# Side-chain swaps in a minibinder against the Spo0A C-terminal domain

A tryptophan on a target helix is the landmark of this site on a Spo0A C-terminal domain-containing protein from Bacillota. Methionine, isoleucine, tyrosine and several charged residues lie nearby. All structures and outcomes described here came from computation, and none from experiment.

Target sequence: MGSRRAVAVEYLLSLGFKPGNSGFYYLSDLITMRLSGEEIAPLSTCGYPKVGRKYKKSAATVDKSIQNAISGAWMRGDIDTLYLQFGNTVSSDRGKPGNLQFVFQACENLRCSRISGSGNEK

Starting binder sequence: SKQEERELRLKIRFLRAQIEWAEEELKSGRVKNPEDREEYYERIEELKKRLERAKKRLEEVLSQ

Folding the sequences together gives this model.
């Protein structure tokens, strides 16, 4: 648990998330839960209530806080990094991922990074 | 090269989408704080510079 959460935290920091934003911690928990195999979807009935119980916040507050955190990272994050990591979630009429899409893509990116990083260490 | 052309076209699409997203945030009224609005303007300017560089590079690749 602590190791996966630390990985999620470091990943979010690398994308431009601020640790003072409550959505940062909610995302860290959702990513950690999904990496551990715990169900988080649908967010409204599963992931948000689980996070909300931990932080004593409503599902609506968790949802909005995460939306704000992603918007902040999109405004402050390295443009090249965002393109490489999330460019496939963006279309001509959609500039950033939705909350669940972000979490799923973040988990996919982390799984791929572990595979790439361990490919050759001779 | 065909690989570089494809990558540039995808990057151009991404940059345009980012600009449109940021402009919509400013127009929608969702960003009210003046300091935050200034950050959006600065971000849009940077995105536009990157878009122009990518478009120029694409023209160069297509002329090869």
């Amino acid at each position: 648990m602590g190791s996966r959460r630390a990985v999620a935290v470091e990943y979010l920091l690398s994308l431009g998330f601020k640790p003072g934003n409550s959505g940062f911690y909610y995302l860290s928990d959702l990513i950690t839960m999904r990496l551990s195999g715990e169900e988080i979807a649908p967010l409204s009935t599963c992931g948000y209530p689980k996070v909300g119980r931990k932080y004593k916040k409503s599902a609506a507050t968790v949802d909005k806080s995460i939306q704000n955190a992603i918007s902040g990272a999109w405004m402050r994050g390295d443009i090249d990094t965002l393109y490489l990591q999330f460019g496939n979630t963006v279309s001509s009429d959609r500039g950033k991922p939705g909350n669940l899409q972000f979490v799923f893509q973040a988990c996919e990116n982390l799984r791929c990074s572990r595979i790439s990083g361990s490919g050759n260490e001779k | 090269s065909k690989q570089e052309e494809r990558e540039l076209r995808l990057k151009i699409r991404f940059l345009r989408a980012q600009i449109e997203w940021a402009e919509e945030e400013l127009k929608s009224g969702r960003v009210k704080n003046p300091e935050d609005r200034e950050e959006y303007y600065e971000r849009i300017e940077e995105l536009k510079k990157r878009l122009e560089r990518a478009k120029k590079r694409l023209e160069e690749v297509l002329s090869q």

The 64-residue binder met the target with two helices. Helix 1 lay against the target's Trp74, Tyr83 and the loop from Val90 to Lys96, while helix 2 covered Met75 to Asp80. Every residue numbered above 64 belongs to the target, and all others mentioned belong to the binder. Each variant was compared with the reference, the best design up to that point.

## 1. Ala17→Ser and Arg43→Glu

This variant was far less likely to bind, by the model, and no reliable pose emerged. Ala17 on helix 1 had only grazed the target loop. Arg43 on helix 2 had hydrogen-bonded to the backbone of Trp74, Met75 and Gly77 and packed against Met75 and Ile79. Glutamate cannot donate such bonds, a plausible cause, although the swaps were not separated.

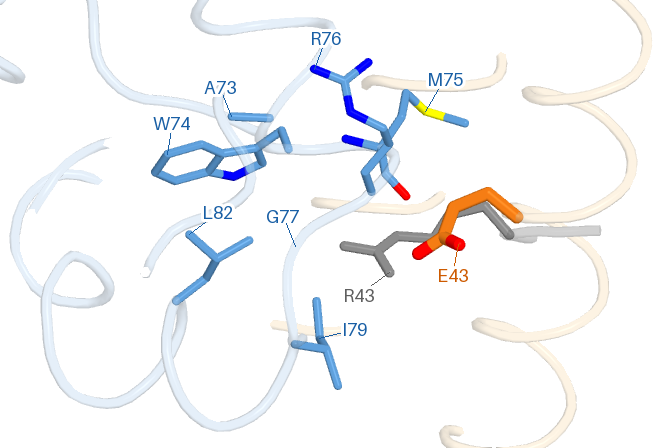
Arg43→Glu near the target's Trp74, Met75, Gly77 and Ile79, with the old side chain gray, the new one orange and target residues blue. These views use one predicted model apiece and draw its polar contacts as dashes; some don't hold up in repeat predictions, and the text doesn't count them.

## 2. Leu10→Ser

Serine at position 10 of helix 1 made binding more likely, by the model. Leucine had hardly reached Tyr83, whereas serine hydrogen-bonded to it. A small hydroxyl side chain probably suited the tyrosine's polar tip. This variant became the reference.

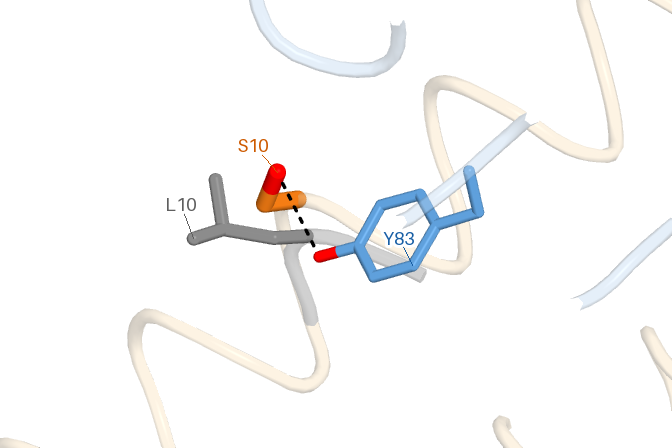
Leu10→Ser beside the target's Tyr83.

## 3. Gln18→Met

The predicted likelihood of binding rose with methionine at position 18. Glutamine had hydrogen-bonded from helix 1 to Trp74 and the Gly95 backbone; methionine gave up those bonds and packed against Trp74. Nonpolar contact with the indole ring was apparently worth more, and the swap was carried forward.

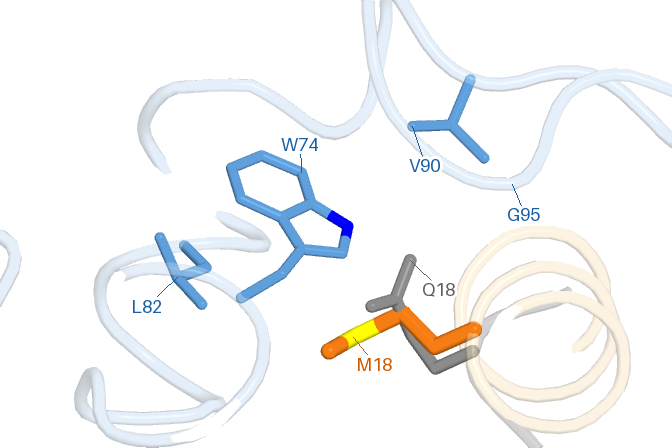
Gln18→Met with the target's Trp74, Leu82, Val90 and Gly95.

## 4. Phe14→Leu

With leucine here, the model found binding much less likely. Phe14 on helix 1 had nestled among Leu82, Tyr83, Gly87 and Val90. Leucine reached only Tyr83 and Val90, and the Ser10 hydrogen bond disappeared. A branched aliphatic group seemed a poor replacement for the flat ring.

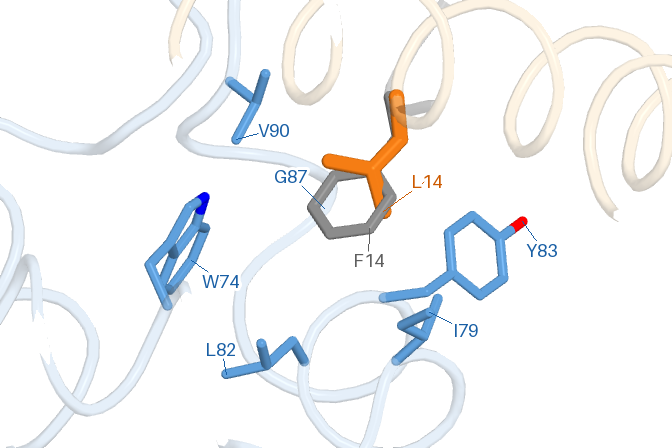
Phe14→Leu among the target's Leu82, Tyr83, Gly87 and Val90.

## 5. Glu7→Asp

Shortening this helix 1 acid left the design about as likely to bind, by the model. Aspartate lost the side-chain hydrogen bond to Tyr83 but kept the one made by the binder's backbone, suggesting that the side chain added little. The reference stood.

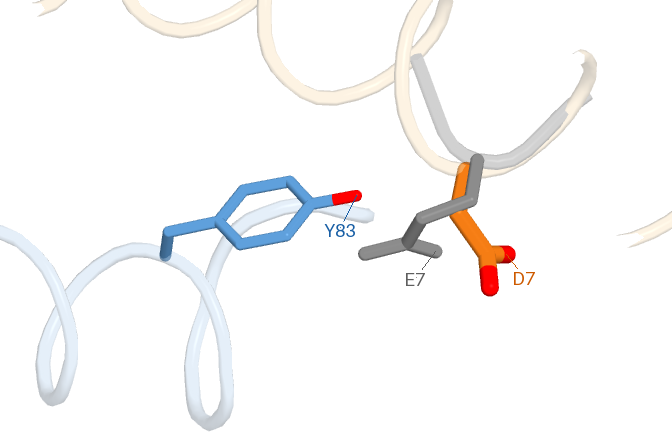
Glu7→Asp beside the target's Tyr83.

## 6. Leu15→Phe

Phenylalanine at position 15 made no appreciable difference to predicted binding. It packed from helix 1 against Ile79, which leucine had only brushed, while the Glu7 backbone bond to Tyr83 was lost. The extra bulk brought no net benefit and was not retained.

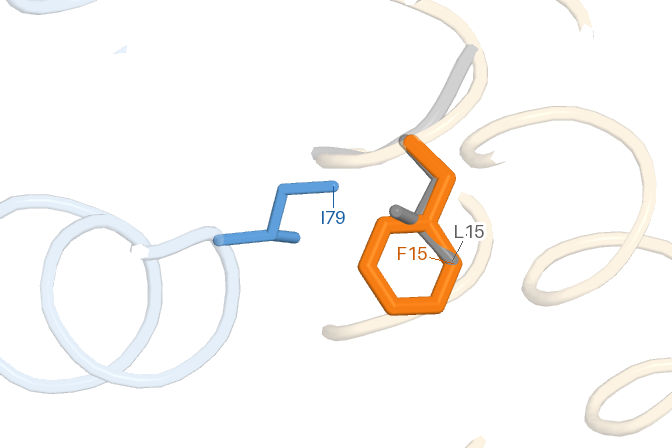
Leu15→Phe next to the target's Ile79.

## 7. Tyr40→Phe and Arg43→Met

Together, these helix 2 swaps made binding far less likely, by the model. Phe40 rested on Met75 as tyrosine had. Met43 also touched Met75, but lacked arginine's hydrogen bonds to the target backbone and its contact with Ile79. Trp21 lost Met75 as well. Suspicion again fell on removing the arginine, though that swap was not isolated.

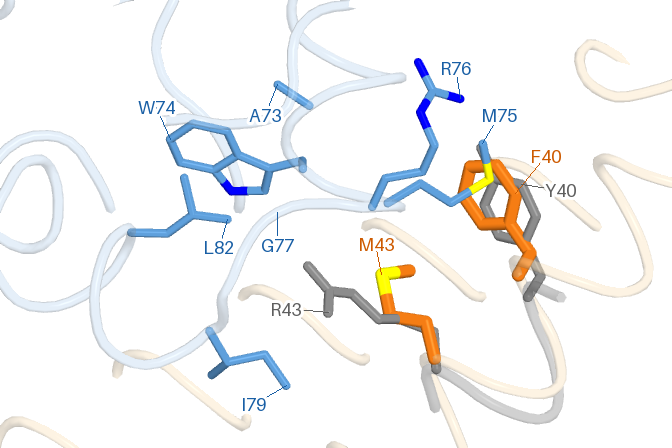
Tyr40→Phe and Arg43→Met near the target's Trp74, Met75, Gly77 and Ile79.

## 8. Glu20→Ser

The model rated this variant about as likely to bind as the reference, which remained in place. Glu20 on helix 1 had scarcely touched Ser92, and serine made no lasting contact, so there was probably little to lose.

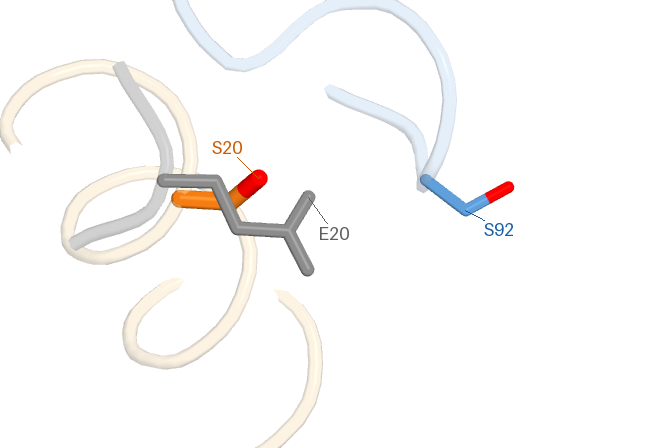
Glu20→Ser near the target's Ser92.

## 9. Trp21→Leu

Replacing the binder's tryptophan with leucine lowered the modelled chance of binding. The broad ring on helix 1 had spanned Ser71, Trp74, Met75, Gly95 and Lys96, whereas leucine reached only the last two. Ala22 gained contact with Met75, but the Glu39–Arg76 salt bridge and Glu46 packing on Ile79 were lost. Leucine was probably too small to bridge the target's helix and loop.

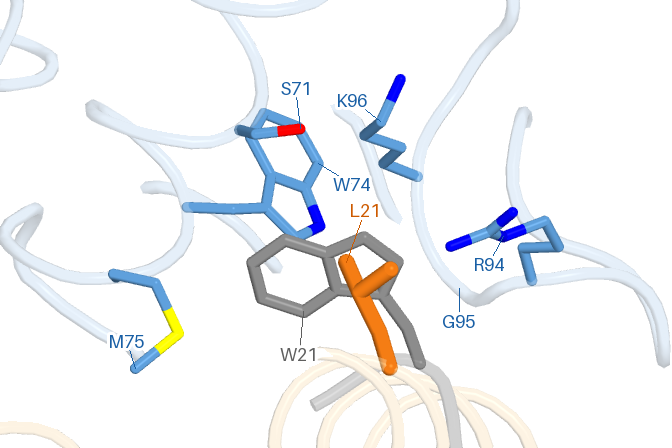
Trp21→Leu with the target's Ser71, Trp74, Met75, Gly95 and Lys96.

## 10. Glu39→Gly

Binding was about equally likely with glycine at position 39, by the model. Glutamate on helix 2 had packed on Met75 and formed a salt bridge with Arg76; glycine merely skimmed Met75. The ion pair appeared dispensable, but the swap offered no gain and was dropped.

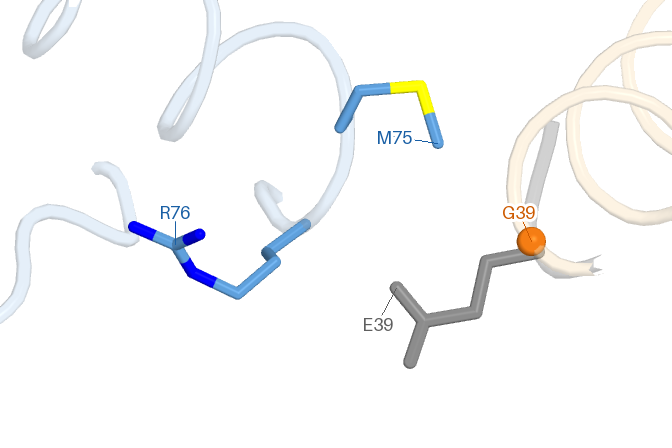
Glu39→Gly beside the target's Met75 and Arg76.

## 11. Tyr40→Met

The predicted chance of binding held steady with methionine at position 40. Both side chains lay against Met75, so this contact did not seem to require an aromatic ring. The reference kept its tyrosine.

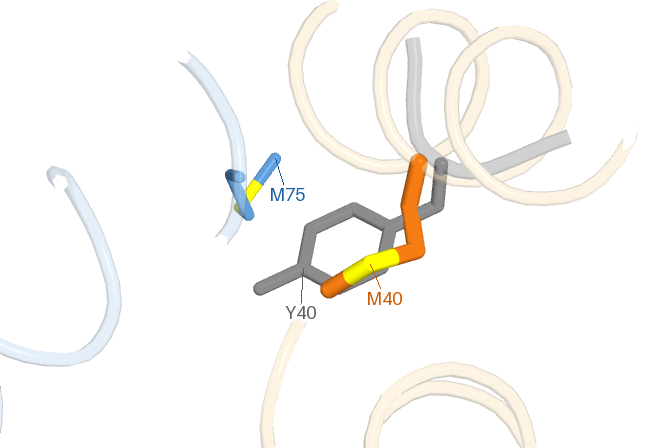
Tyr40→Met against the target's Met75.

## 12. Phe14→Ala

Alanine at position 14 left the design much less likely to bind, by the model. Of phenylalanine's partners, only Tyr83 remained. Ser10 also lost its hydrogen bond, and Met18 its packing on Trp74, suggesting that the ring helped seat the neighbouring turns of helix 1.

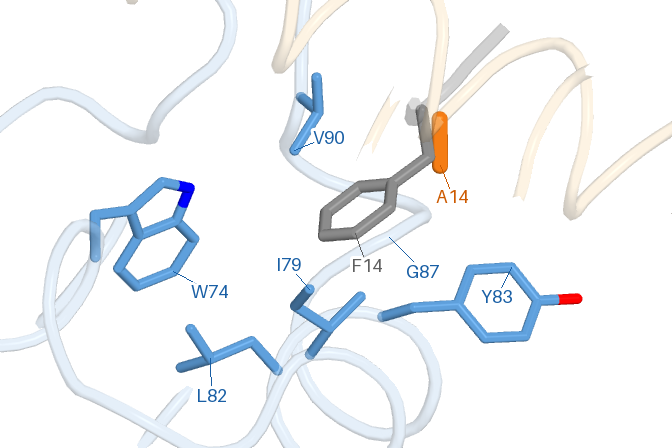
Phe14→Ala among the target's Trp74, Leu82, Tyr83, Gly87 and Val90.

## 13. Glu35→Gly

This swap on helix 2 had essentially no effect on the modelled likelihood of binding. Neither residue made persistent contact with the target, and the reference was unchanged.

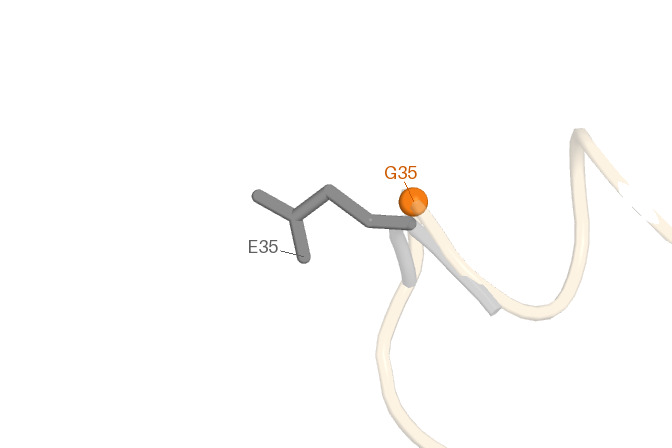
Glu35→Gly, with no target residue close enough to be drawn.

## 14. Glu20→Lys and Arg50→Lys

The variant with both lysines was more likely to bind, by the model, and became the reference. Lys20 hydrogen-bonded to the Ser92 backbone, which glutamate had only approached. Lys50 on helix 2 preserved arginine's packing on Ile79 and salt bridge with Asp80. An amine suits a backbone carbonyl, but neither swap could be credited alone.

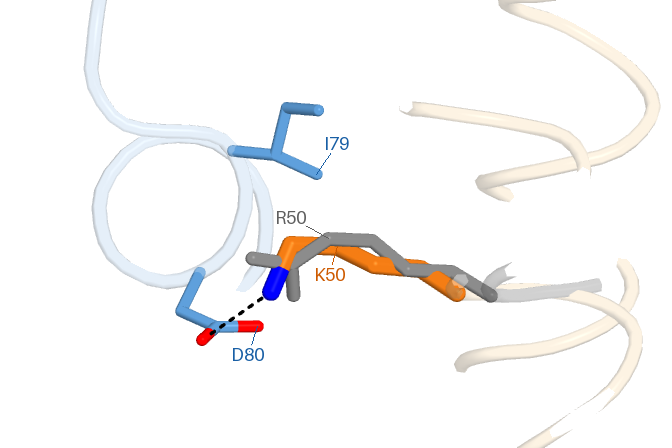
Arg50→Lys beside the target's Ile79 and Asp80.

## 15. Phe14→Met

The computed likelihood of binding fell sharply with methionine at position 14. It still touched Leu82, Tyr83, Gly87 and Val90, so the contacts did not explain the loss. Taken with leucine and alanine, the result suggested a need for the rigid aromatic shape, beyond mere hydrophobicity.

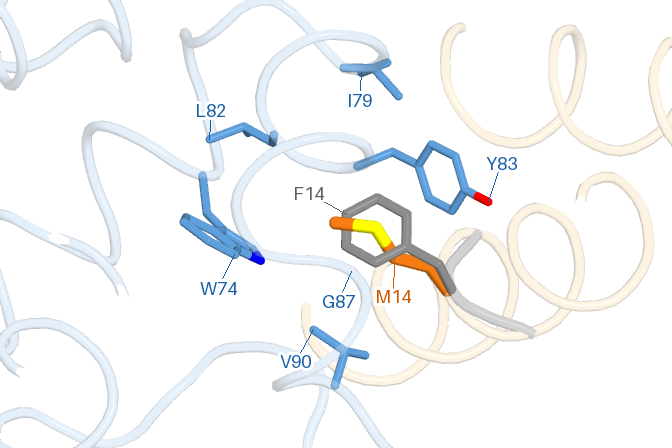
Phe14→Met among the target's Leu82, Tyr83, Gly87 and Val90.

## 16. Lys11→Ile

Isoleucine at position 11 of helix 1 left binding about as likely as before, by the model. It kept lysine's packing on Tyr83 but lost the salt bridge with Asp80. The backbone bonds from positions 7 and 11 to Tyr83 also went, as did Arg43 packing on Arp76's side of the site. These contacts seemed expendable here, and lysine stayed.

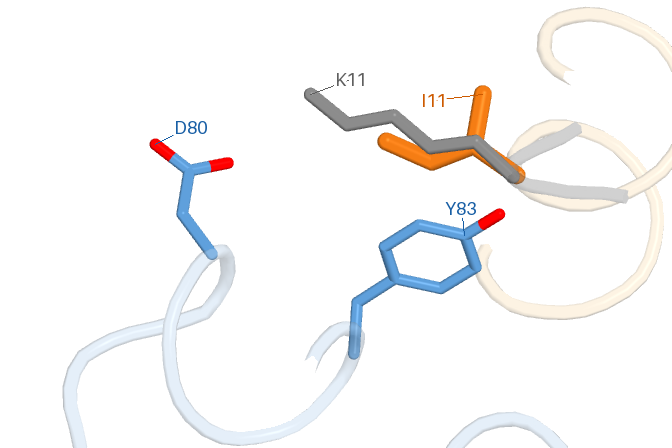
Lys11→Ile with the target's Asp80 and Tyr83.

## 17. Glu39→Lys

Reversing this charge hardly moved the predicted chance of binding. Lysine lost the salt bridge with Arg76 and only brushed Met75, while Arg43 no longer packed on Arg76. As with glycine, the ion pair appeared to count for little. The swap was not kept.

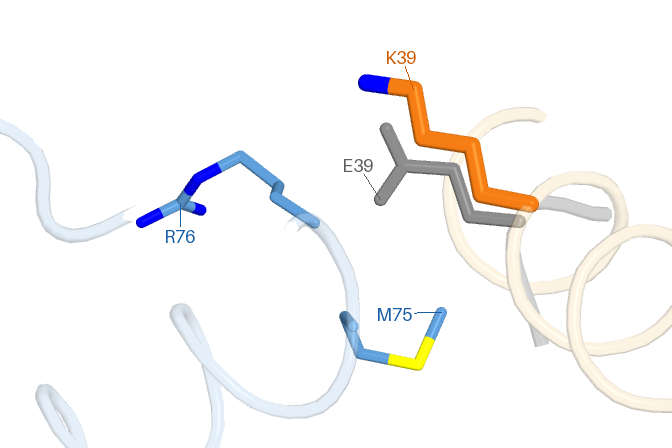
Glu39→Lys beside the target's Met75 and Arg76.

## 18. Glu7→Ser

By the model, the serine variant was about as likely to bind as the reference, and did not replace it. The binder's backbone bond to Tyr83 persisted, and Glu39 gained contact with Met75. Like aspartate, serine suggested that this side chain mattered little.

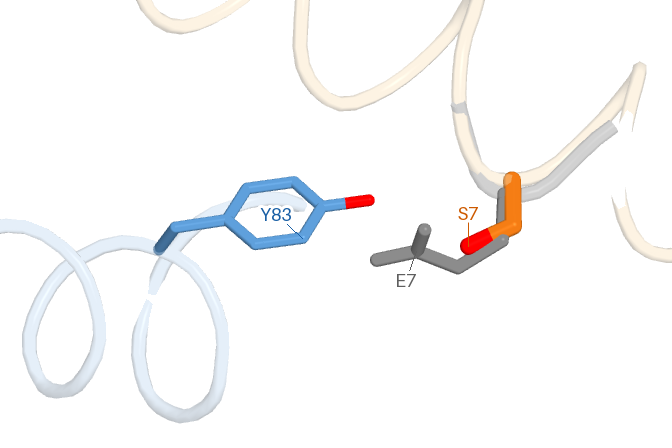
Glu7→Ser beside the target's Tyr83.

## 19. Lys11→Arg and Ala17→Gly

These helix 1 swaps together left predicted binding much the same and were not adopted. Arg11 kept lysine's contacts with Tyr83 but not its salt bridge with Asp80, and Gly17, like alanine, only skirted the target loop. Phe14 exchanged Val90 for Trp74. Lys20 lost its bond to Ser92, casting some doubt on that bond's importance.

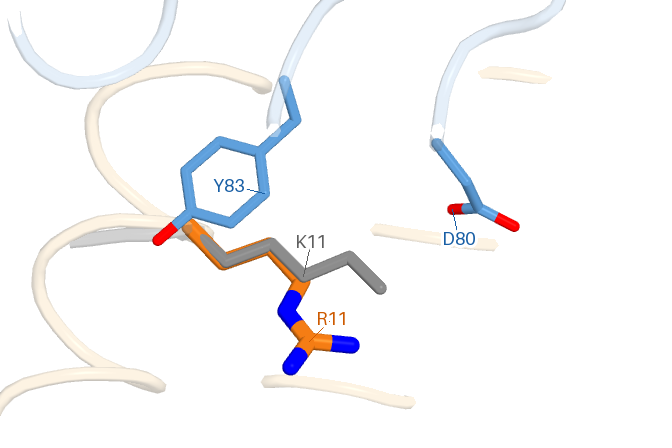
Lys11→Arg with the target's Asp80 and Tyr83.

## The best design and what the target wants

The best design was variant 14, carrying Leu10→Ser, Gln18→Met, Glu20→Lys and Arg50→Lys. It was far more likely to bind than the starting design, by the model, and its interface was predicted with confidence.

Final binder sequence: SKQEERELRSKIRFLRAMIKWAEEELKSGRVKNPEDREEYYERIEELKKKLERAKKRLEEVLSQ

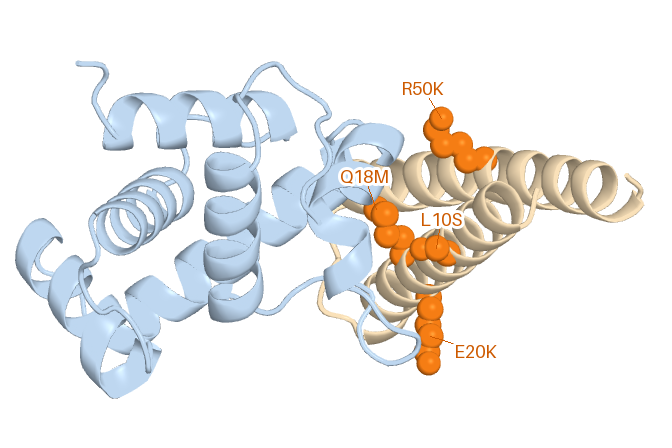
The final complex, with the target pale blue, the binder pale orange and side chains that differ from the start as orange spheres.

The predictions favored two aromatic anchors on helix 1: phenylalanine at 14, among the target's Leu82, Tyr83, Gly87 and Val90, and tryptophan at 21, spanning from Trp74 and Met75 to the loop. They also favored serine at 10 for bonding to Tyr83 and methionine at 18 for packing on Trp74. Arginine at 43, bonded to the target backbone, appeared important, though it was never changed alone. Lysines at 20 and 50 were favored as a pair.

Positions 7, 11, 15, 35, 39 and 40 tolerated the single swaps tried, and the salt bridges from 11 and 39 added little. The predictions argued against replacing either aromatic anchor with an aliphatic side chain and, less directly, against removing the hydrogen-bond donors at 43.